# Designing a minibinder for a helix and strand edge of a putative beta-D-galactosidase

This site posed a mixed chemical problem. An exposed strand offered backbone hydrogen bonds, while the helix beside it presented greasy side chains among charged ones. A binder had to cover the nonpolar surface without leaving polar groups buried and unpaired.

The target was a putative beta-D-galactosidase from Eubacteriales, possibly just one domain of it: MIFDKAQNMAQYYEGAPLLEKCAEFIRIFEAQNLPDGAYEIDGERVFANIQSYRTGPQTPESRFEAHKKYIDVQYIVSGIEKIRWAKLGDLTQVEERYSKGQDIAFYTGDSRFDFVLTKGTFLMLYPQDAHMPGISDEKDVNVRKIVFKIAANG

The starting minibinder was: DDLTFNFRKKFETEDTRYEFFLHMTYDSDDNRVIILAALIITNKKTGKKRIYIFSETVDPDDEKDAKAAMRKFLKRFLDLLDKFREDLERRR

Predicted complex (target, then binder):
């Protein structure tokens, strides 16, 4: 995983060239305040969802998730979000949807580290990086974020 | 101070929205001019969007770099107009 300010995103292009398309999209988004919704950026290789929701506490129904086909790049537009992280191999799988054509599976276990994302920060999550998003840091707040999907073997 | 120019133009058909965007800004911290252009095509029935984006970063103190970047920008902008025209023709 990579956690940094969006202004430093270019430092990671050599290891993840498609990340440059994410940075270009963020610039357009900020200049135009693009509406929430789904955006195709580079066919199936790069796409984004701009979404808004309210954070909440972890519950017994909360799950870690992971993806096989895509790397997540989660960028916070406004608000504060805690995303819990663990190595996928340290967790127990409780559901997979890959057989149904969905790039997601769900897991339970202990968090290894918690990332507190604020405005203008991003978290890059590879297939081995399990994560639990949407968690409150100190109190429930409204969050607006961009979730990019970039092809893991692109 | 950073200086910014934005231009936006919208064209719609019954089923499709086309939005052209041009953004130019001077980043005083890095002494760079950033030029961004985009075409956003929205399917009005589904709400799904496709976006074509390109950018150029210009050293304003290097005349050769600025001229080369402007030439690339104009070429890439014409490519956006071609994407727009092709999408319109496909829907006729």
């Amino acid at each position: 995983m990579i956690f940094d300010k969006a202004q430093n995103m270019a430092q990671y292009y050599e290891g993840a060239p498609l990340l440059e398309k994410c940075a270009e999209f963020i610039r357009i988004f900020e200049a135009q305040n693009l509406p929430d919704g789904a955006y195709e950026i580079d066919g199936e290789r790069v796409f984004a969802n701009i979404q808004s929701y309210r954070t909440g506490p972890q519950t017994p129904e909360s799950r870690f998730e992971a993806h096989k086909k895509y790397i997540d790049v989660q960028y916070i537009v406004s608000g504060i979000e805690k995303i819990r992280w663990a190595k996928l191999g340290d967790l127990t799988q409780v559901e997979e949807r890959y057989s149904k054509g969905q790039d997601i599976a769900f897991y339970t276990g202990d968090s290894r580290f918690d990332f507190v994302l604020t405005k203008g920060t991003f978290l890059m999550l590879y297939p081995q990086d399990a994560h639990m998003p949407g968690i409150s840091d100190e109190k429930d707040v409204n969050v607006r974020k961009i979730v990019f999907k970039i092809a893991a073997n692109g | 101070d950073d200086l910014t120019f934005n231009f936006r133009k919208k064209f719609e058909t019954e089923d499709t929205r086309y939005e052209f965007f041009l953004h130019m800004t001077y980043d005083s911290d890095d002494n760079r001019v950033i030029i961004l252009a985009a075409l956003i095509i929205t399917n009005k029935k589904t709400g799904k969007k496709r976006i074509y984006i390109f950018s150029e970063t210009v050293d304003p103190d290097d005349e050769k770099d600025a001229k080369a970047a402007m030439r690339k920008f104009l070429k890439r902008f014409l490519d956006l107009l071609d994407k727009f025209r092709e999408d319109l023709e496909r829907r006729r």

All structures were computed, and each effect came from comparing predicted interfaces rather than from measurement.

In the starting model, the binder's fourth strand paired with the target's strand at Ala38 and Glu40, while its sheet covered the target's helix from Glu24 to Gln32. Every substitution was in the binder, and each variant was compared with the best design up to that point, called the parent sequence.

## Trial 1: Positions 7 and 38

Changing phenylalanine 7 to leucine and alanine 38 to lysine left a far weaker predicted binder. Binder Ala38 had rested against target Ile28, while Phe7 had no steady contact. The variant could not be placed reliably on the target. A long, charged lysine plausibly suited that nonpolar spot poorly, though the change at position 7 may have contributed.

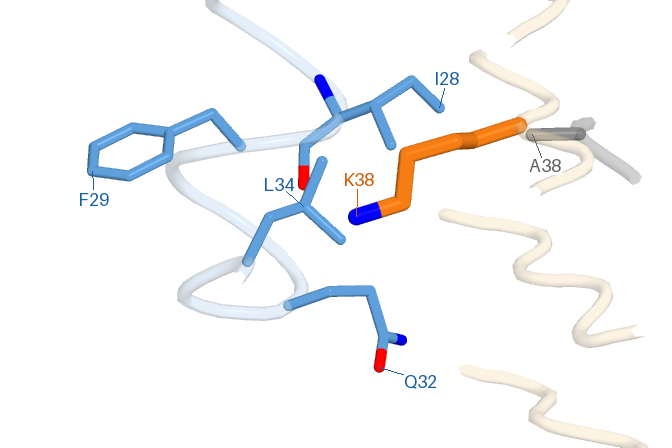
Alanine 38 to lysine, overlaid on the parent's pose near target Ile28, Phe29, Gln32 and Leu34, with the old side chain gray, the new one orange and target residues blue. In every panel, a dashed line is a polar contact in that particular model; some don't hold up in repeat predictions, and the text doesn't count them.

## Trial 2: Positions 40 and 51

With isoleucine 40 to phenylalanine and isoleucine 51 to valine, the variant bound less strongly than the parent sequence in the model. Phe40 kept the contact with target Leu34 and added Ile28 and Tyr39. The shorter Val51 retained its backbone hydrogen bond to target Glu40 but no longer reached Phe25 or Ile41. That loss probably outweighed the gains.

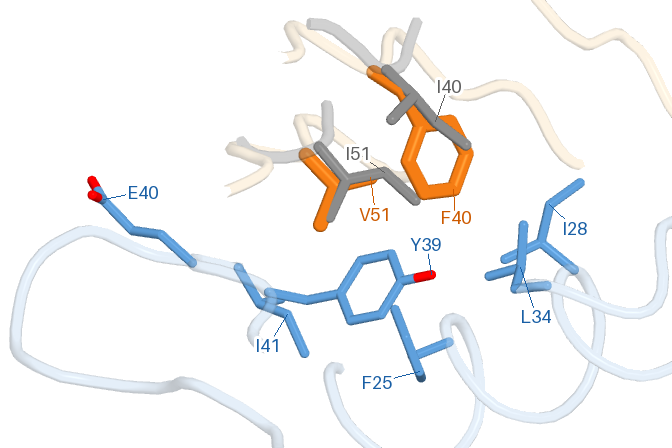
Isoleucine 51 to valine and isoleucine 40 to phenylalanine, with target Phe25, Ile28, Leu34, Tyr39, Glu40 and Ile41.

## Trial 3: Positions 50 and 54

Arginine 50 to asparagine, together with phenylalanine 54 to asparagine, was expected to weaken binding. Arg50 had formed a salt bridge with target Glu40, and neutral Asn50 offered only a hydrogen bond in its place, a likely cost. Position 54 also gave up a marginal contact with target Glu24.

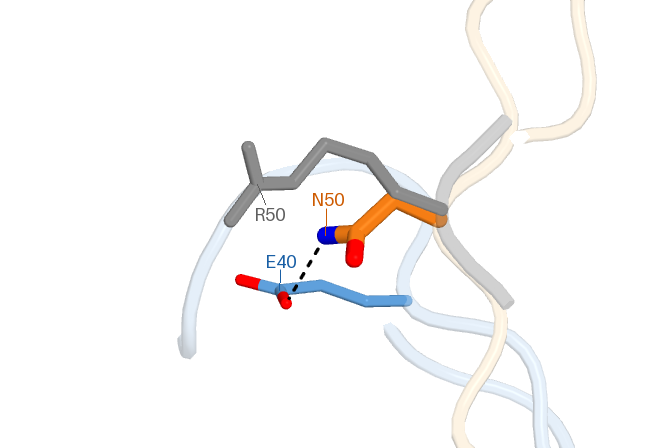
Arginine 50 to asparagine beside target Glu40.

## Trial 4: Positions 50 and 53

Arginine 50 to glutamine and isoleucine 53 to threonine left a much weaker binder in the prediction. Again a hydrogen bond replaced the salt bridge to target Glu40. Thr53 gained a hydrogen bond to target Glu24 but lost the contact Ile53 had made with Phe25. Giving up a charge pair and nonpolar cover together may explain the large drop.

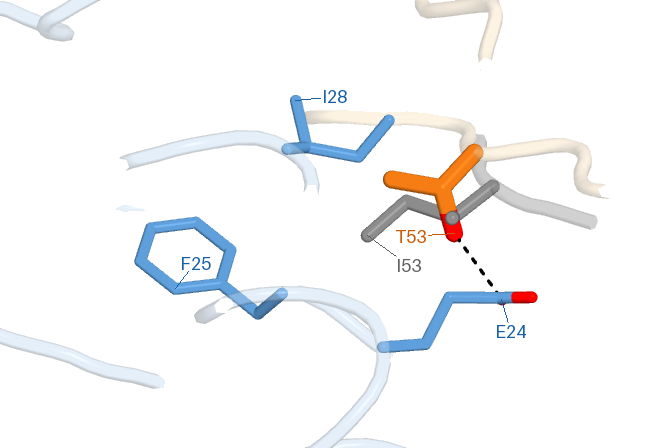
Isoleucine 53 to threonine among target Glu24, Phe25 and Ile28.

## Trial 5: Positions 49 and 50

The variant with lysine 49 to histidine and arginine 50 to lysine was predicted to bind more strongly than the parent sequence. His49 preserved the backbone pairing with target Ala38 and Glu40, and lay against Ala38 as well as Tyr39. Lys50 kept the salt bridge, and binder Arg8 settled against target Gln32. A flat ring may have fitted the strand better, but neither substitution was tested alone. Both entered the parent sequence.

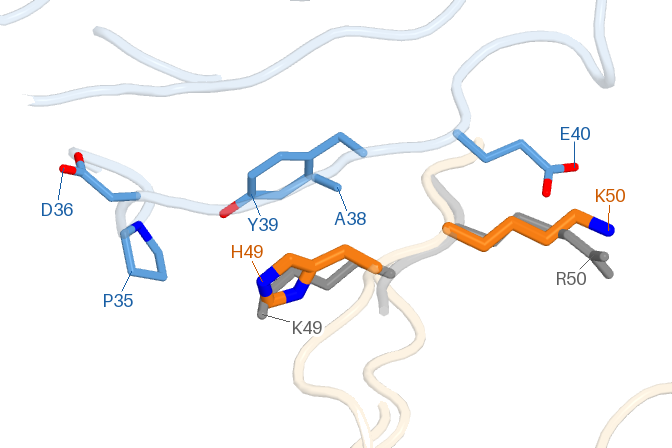
Lysine 49 to histidine and arginine 50 to lysine along target Pro35, Asp36, Ala38, Tyr39 and Glu40.

## Trial 6: Positions 8 and 49

Arginine 8 to glutamine with histidine 49 to asparagine was expected to reduce binding. Arg8 had hydrogen bonded to target Gln32, which the shorter Gln8 only grazed. Asn49 added a hydrogen bond to the backbone of target Ala38 but stopped packing against that residue. The new bond apparently did not repay the losses.

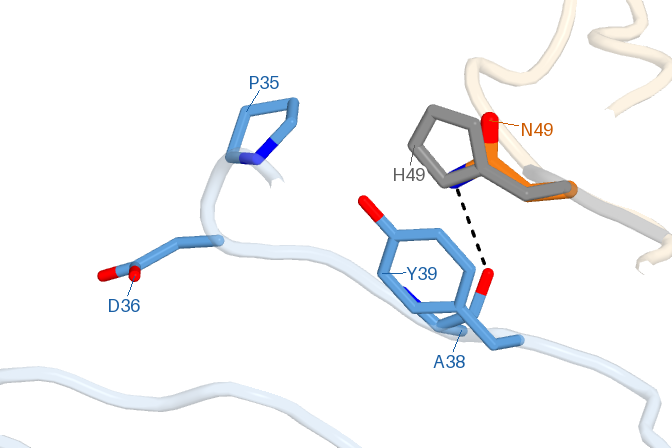
Histidine 49 to asparagine near target Pro35, Asp36, Ala38 and Tyr39.

## Trial 7: Positions 36 and 51

Leucine 36 to phenylalanine and isoleucine 51 to methionine gave a weaker predicted binder. Phe36 added target Glu24 to its contacts with Arg27 and Ile28, while Met51 traded target Ile41 for Ile28. Elsewhere, binder Arg8 lost target Gln32 and binder Ile53 lost target Phe25. Despite new hydrogen bonds to target Lys21 and Glu24, the sheet seemed less well seated.

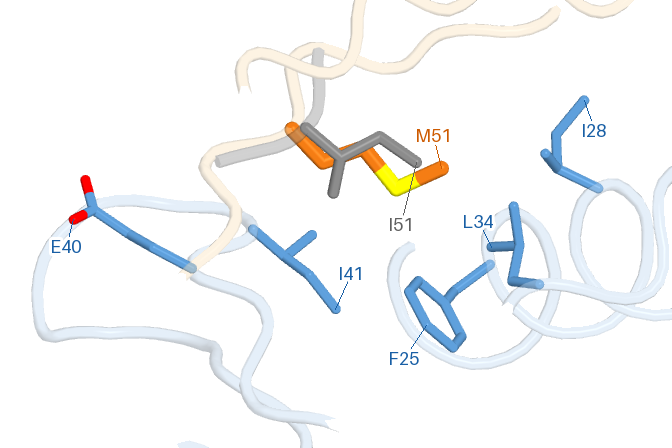
Isoleucine 51 to methionine amid target Phe25, Ile28, Leu34, Glu40 and Ile41.

## Trial 8: Positions 50 and 51

With lysine 50 to phenylalanine and isoleucine 51 to leucine, the variant bound far less strongly than the parent sequence in the model. Phe50 still touched target Glu40 but could not pair with its charge. Leu51 kept target Phe25 but exchanged Ile41 for Tyr39, and binder Ile53 slipped off Phe25. Like valine and methionine, leucine missed Ile41, suggesting that isoleucine's shape mattered here.

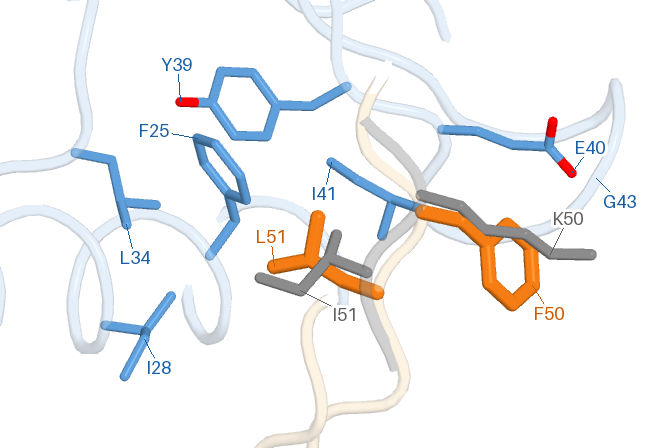
Isoleucine 51 to leucine and lysine 50 to phenylalanine, with target Phe25, Tyr39, Glu40 and Ile41.

## Trial 9: Positions 36 and 50

Leucine 36 to methionine and lysine 50 to arginine were expected to leave binding about as it was. Met36 kept target Arg27 and Ile28 and added Glu24, although binder Arg8 lost Gln32. Arg50 maintained the salt bridge to target Glu40, suggesting that either positive residue could serve. The parent sequence stayed unchanged.

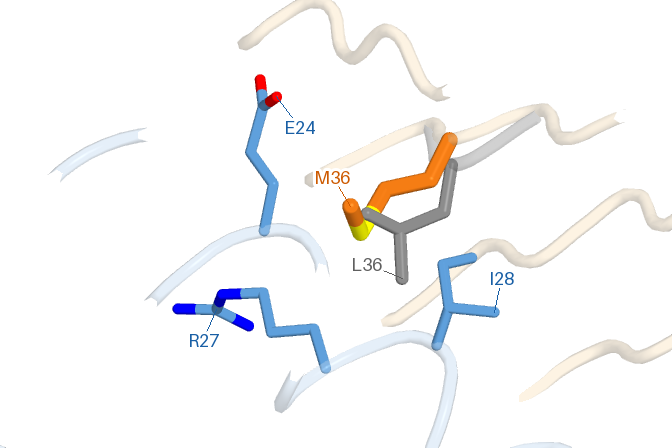
Leucine 36 to methionine facing target Glu24, Arg27 and Ile28.

## Trial 10: Positions 38 and 53

Alanine 38 to arginine and isoleucine 53 to leucine left a far weaker predicted binder. Both original residues had touched target Ile28, and the variant had no dependable binding mode. The resemblance to trial 1 pointed to the long, positive side chain at binder position 38, though Leu53 could not be ruled out.

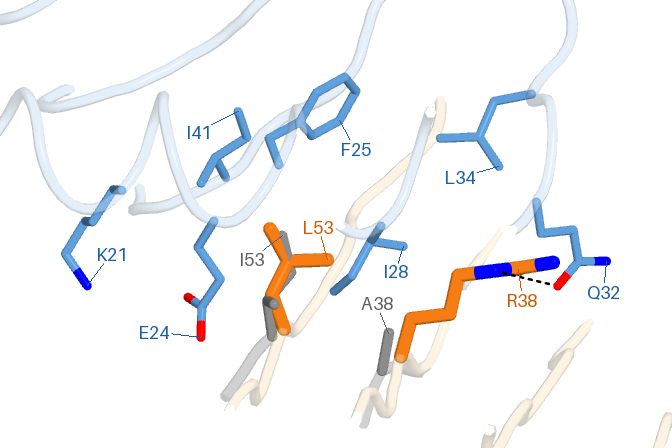
Isoleucine 53 to leucine and alanine 38 to arginine, with target Glu24, Phe25, Ile28, Gln32 and Leu34.

## Trial 11: Positions 21 and 31

With phenylalanine 21 to leucine and asparagine 31 to lysine, modelled binding was about as strong as that of the parent sequence. Leu21 touched target Ile28 and Gln32 just as Phe21 had, so the ring seemed dispensable. Position 31 stayed off the interface. Binder Arg8 lost target Gln32 and binder Ile53 lost target Ile28, without evident cost. Neither substitution was kept.

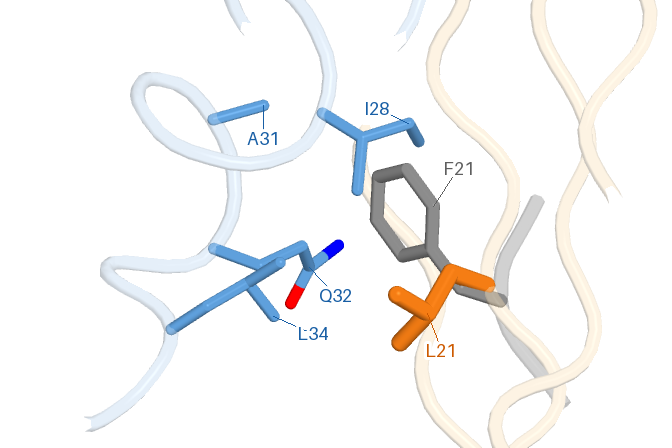
Phenylalanine 21 to leucine near target Ile28, Ala31, Gln32 and Leu34.

## Trial 12: Positions 36 and 49

Leucine 36 to glutamate with histidine 49 to phenylalanine was expected to weaken binding. Glu36 formed a salt bridge with target Arg27 but abandoned Ile28, and binder Ser55 lost its hydrogen bond to target Glu24. Phe49 kept the strand pairing and extended onto target Pro35 and Gly37. An exposed charge pair was perhaps poor payment for the lost nonpolar contact.

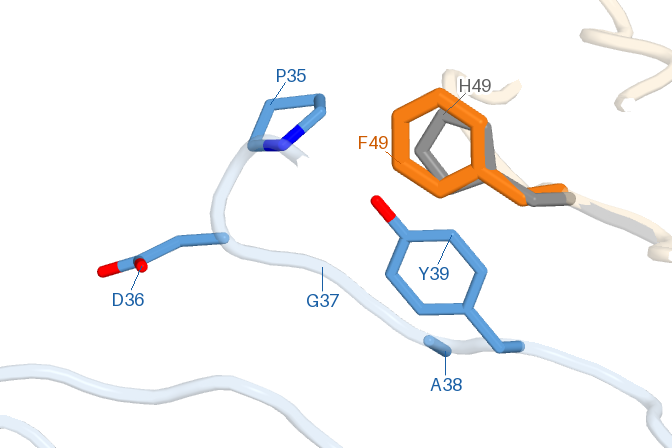
Histidine 49 to phenylalanine over target Pro35, Asp36, Gly37, Ala38 and Tyr39.

## Trial 13: Positions 37 and 53

Alanine 37 to leucine and isoleucine 53 to methionine gave a stronger predicted binder. Met53 covered target Glu24, Phe25 and Ile28, as Ile53 had, while Leu37 came just within reach of Ile28. Binder Ser55 gained packing and a backbone hydrogen bond with target Glu24, though binder Arg8 lay less closely on Gln32. Flexible methionine may have let the strand settle better, but the credit belonged to the pair. Both joined the parent sequence.

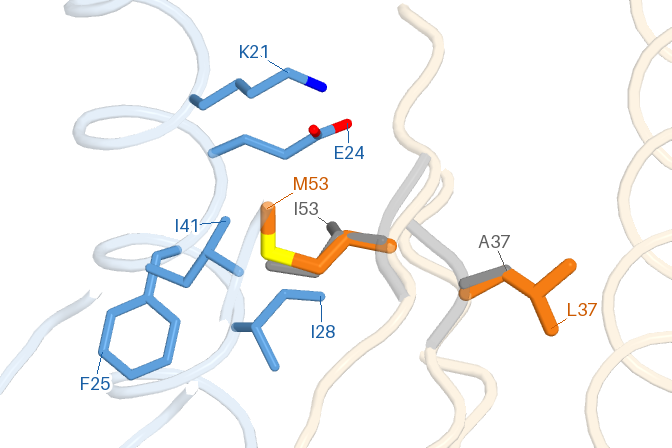
Isoleucine 53 to methionine and alanine 37 to leucine, with target Lys21, Glu24, Phe25, Ile28 and Ile41.

## Trial 14: Positions 23 and 38

The variant with histidine 23 to serine and alanine 38 to tyrosine was predicted to bind less strongly than the parent sequence. Ser23 lost the contact His23 had made with target Ala31. Tyr38 touched target Ile28 and also Gln32, but binder Leu36 came away from Arg27. The bulky ring may have propped the surfaces apart, although the complex remained well defined, unlike those with lysine or arginine here.

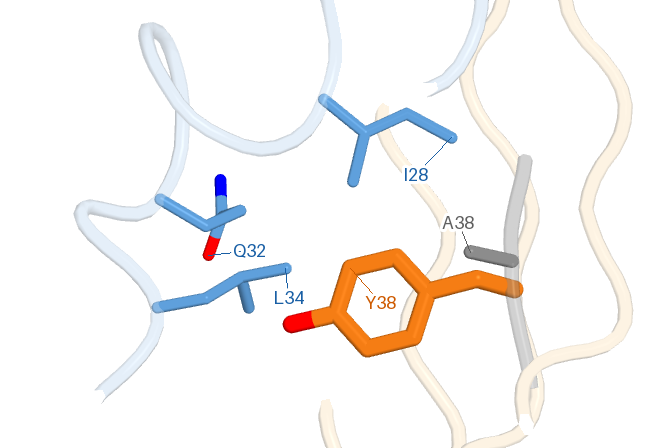
Alanine 38 to tyrosine beside target Ile28, Gln32 and Leu34.

## Trial 15: Positions 57 and 59

Threonine 57 to aspartate and aspartate 59 to lysine were expected to weaken binding. Neither position had a steady target contact before or after. Nearby, binder Ser55 stopped packing against target Glu24, but the contacts offered no fuller explanation.

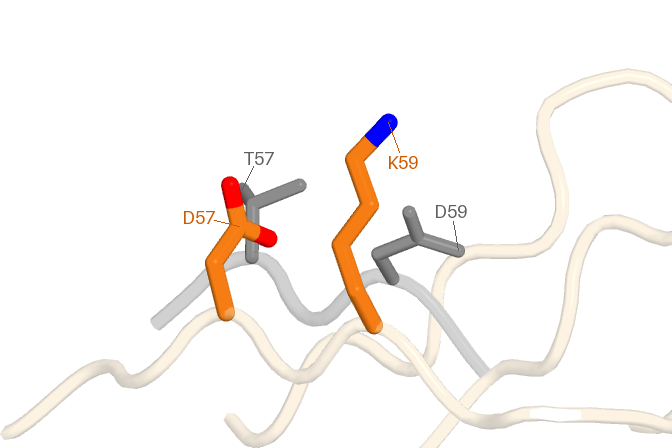
Threonine 57 to aspartate and aspartate 59 to lysine, with no target residue close enough to draw.

## What the predictions favored

The best design came from trial 13 and carried Leu37, His49, Lys50 and Met53. It had a confidently modelled interface and was predicted to bind far better than the start.

Its sequence was: DDLTFNFRKKFETEDTRYEFFLHMTYDSDDNRVIILLALIITNKKTGKHKIYMFSETVDPDDEKDAKAAMRKFLKRFLDLLDKFREDLERRR

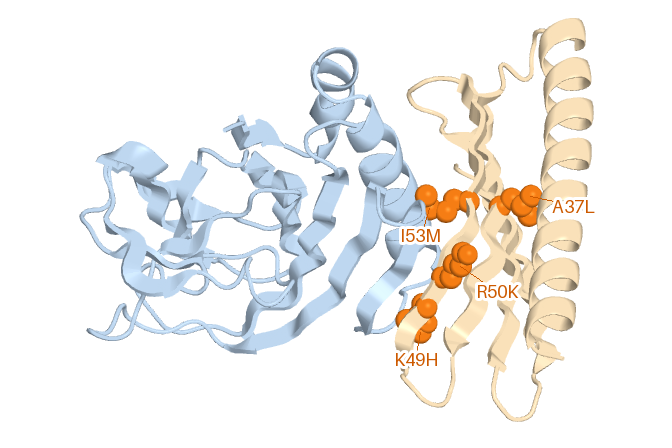
The final complex, with the target pale blue, the binder pale orange and the side chains that differ from the start as orange spheres.

Because substitutions came in pairs, the preferences at single positions remained inferences. The predictions favored a binder strand paired through positions 49 and 51 with target Ala38 and Glu40. Along it, they favored histidine at 49, lysine or arginine at 50 for target Glu40, and isoleucine at 51 to reach target Phe25 and Ile41.

Against the target's helix, they favored methionine at binder position 53, alongside leucine at 37, with leucine or methionine at 36 and a small alanine at 38 over target Ile28. Binder Ser55, Arg8 and His23 held the rim at target Glu24, Gln32 and Ala31, respectively.

The changes to avoid were charge or bulk at binder position 38, a neutral residue at 50, reshaping 51, and polar residues at 36 or 53 that traded nonpolar cover for a hydrogen bond or salt bridge.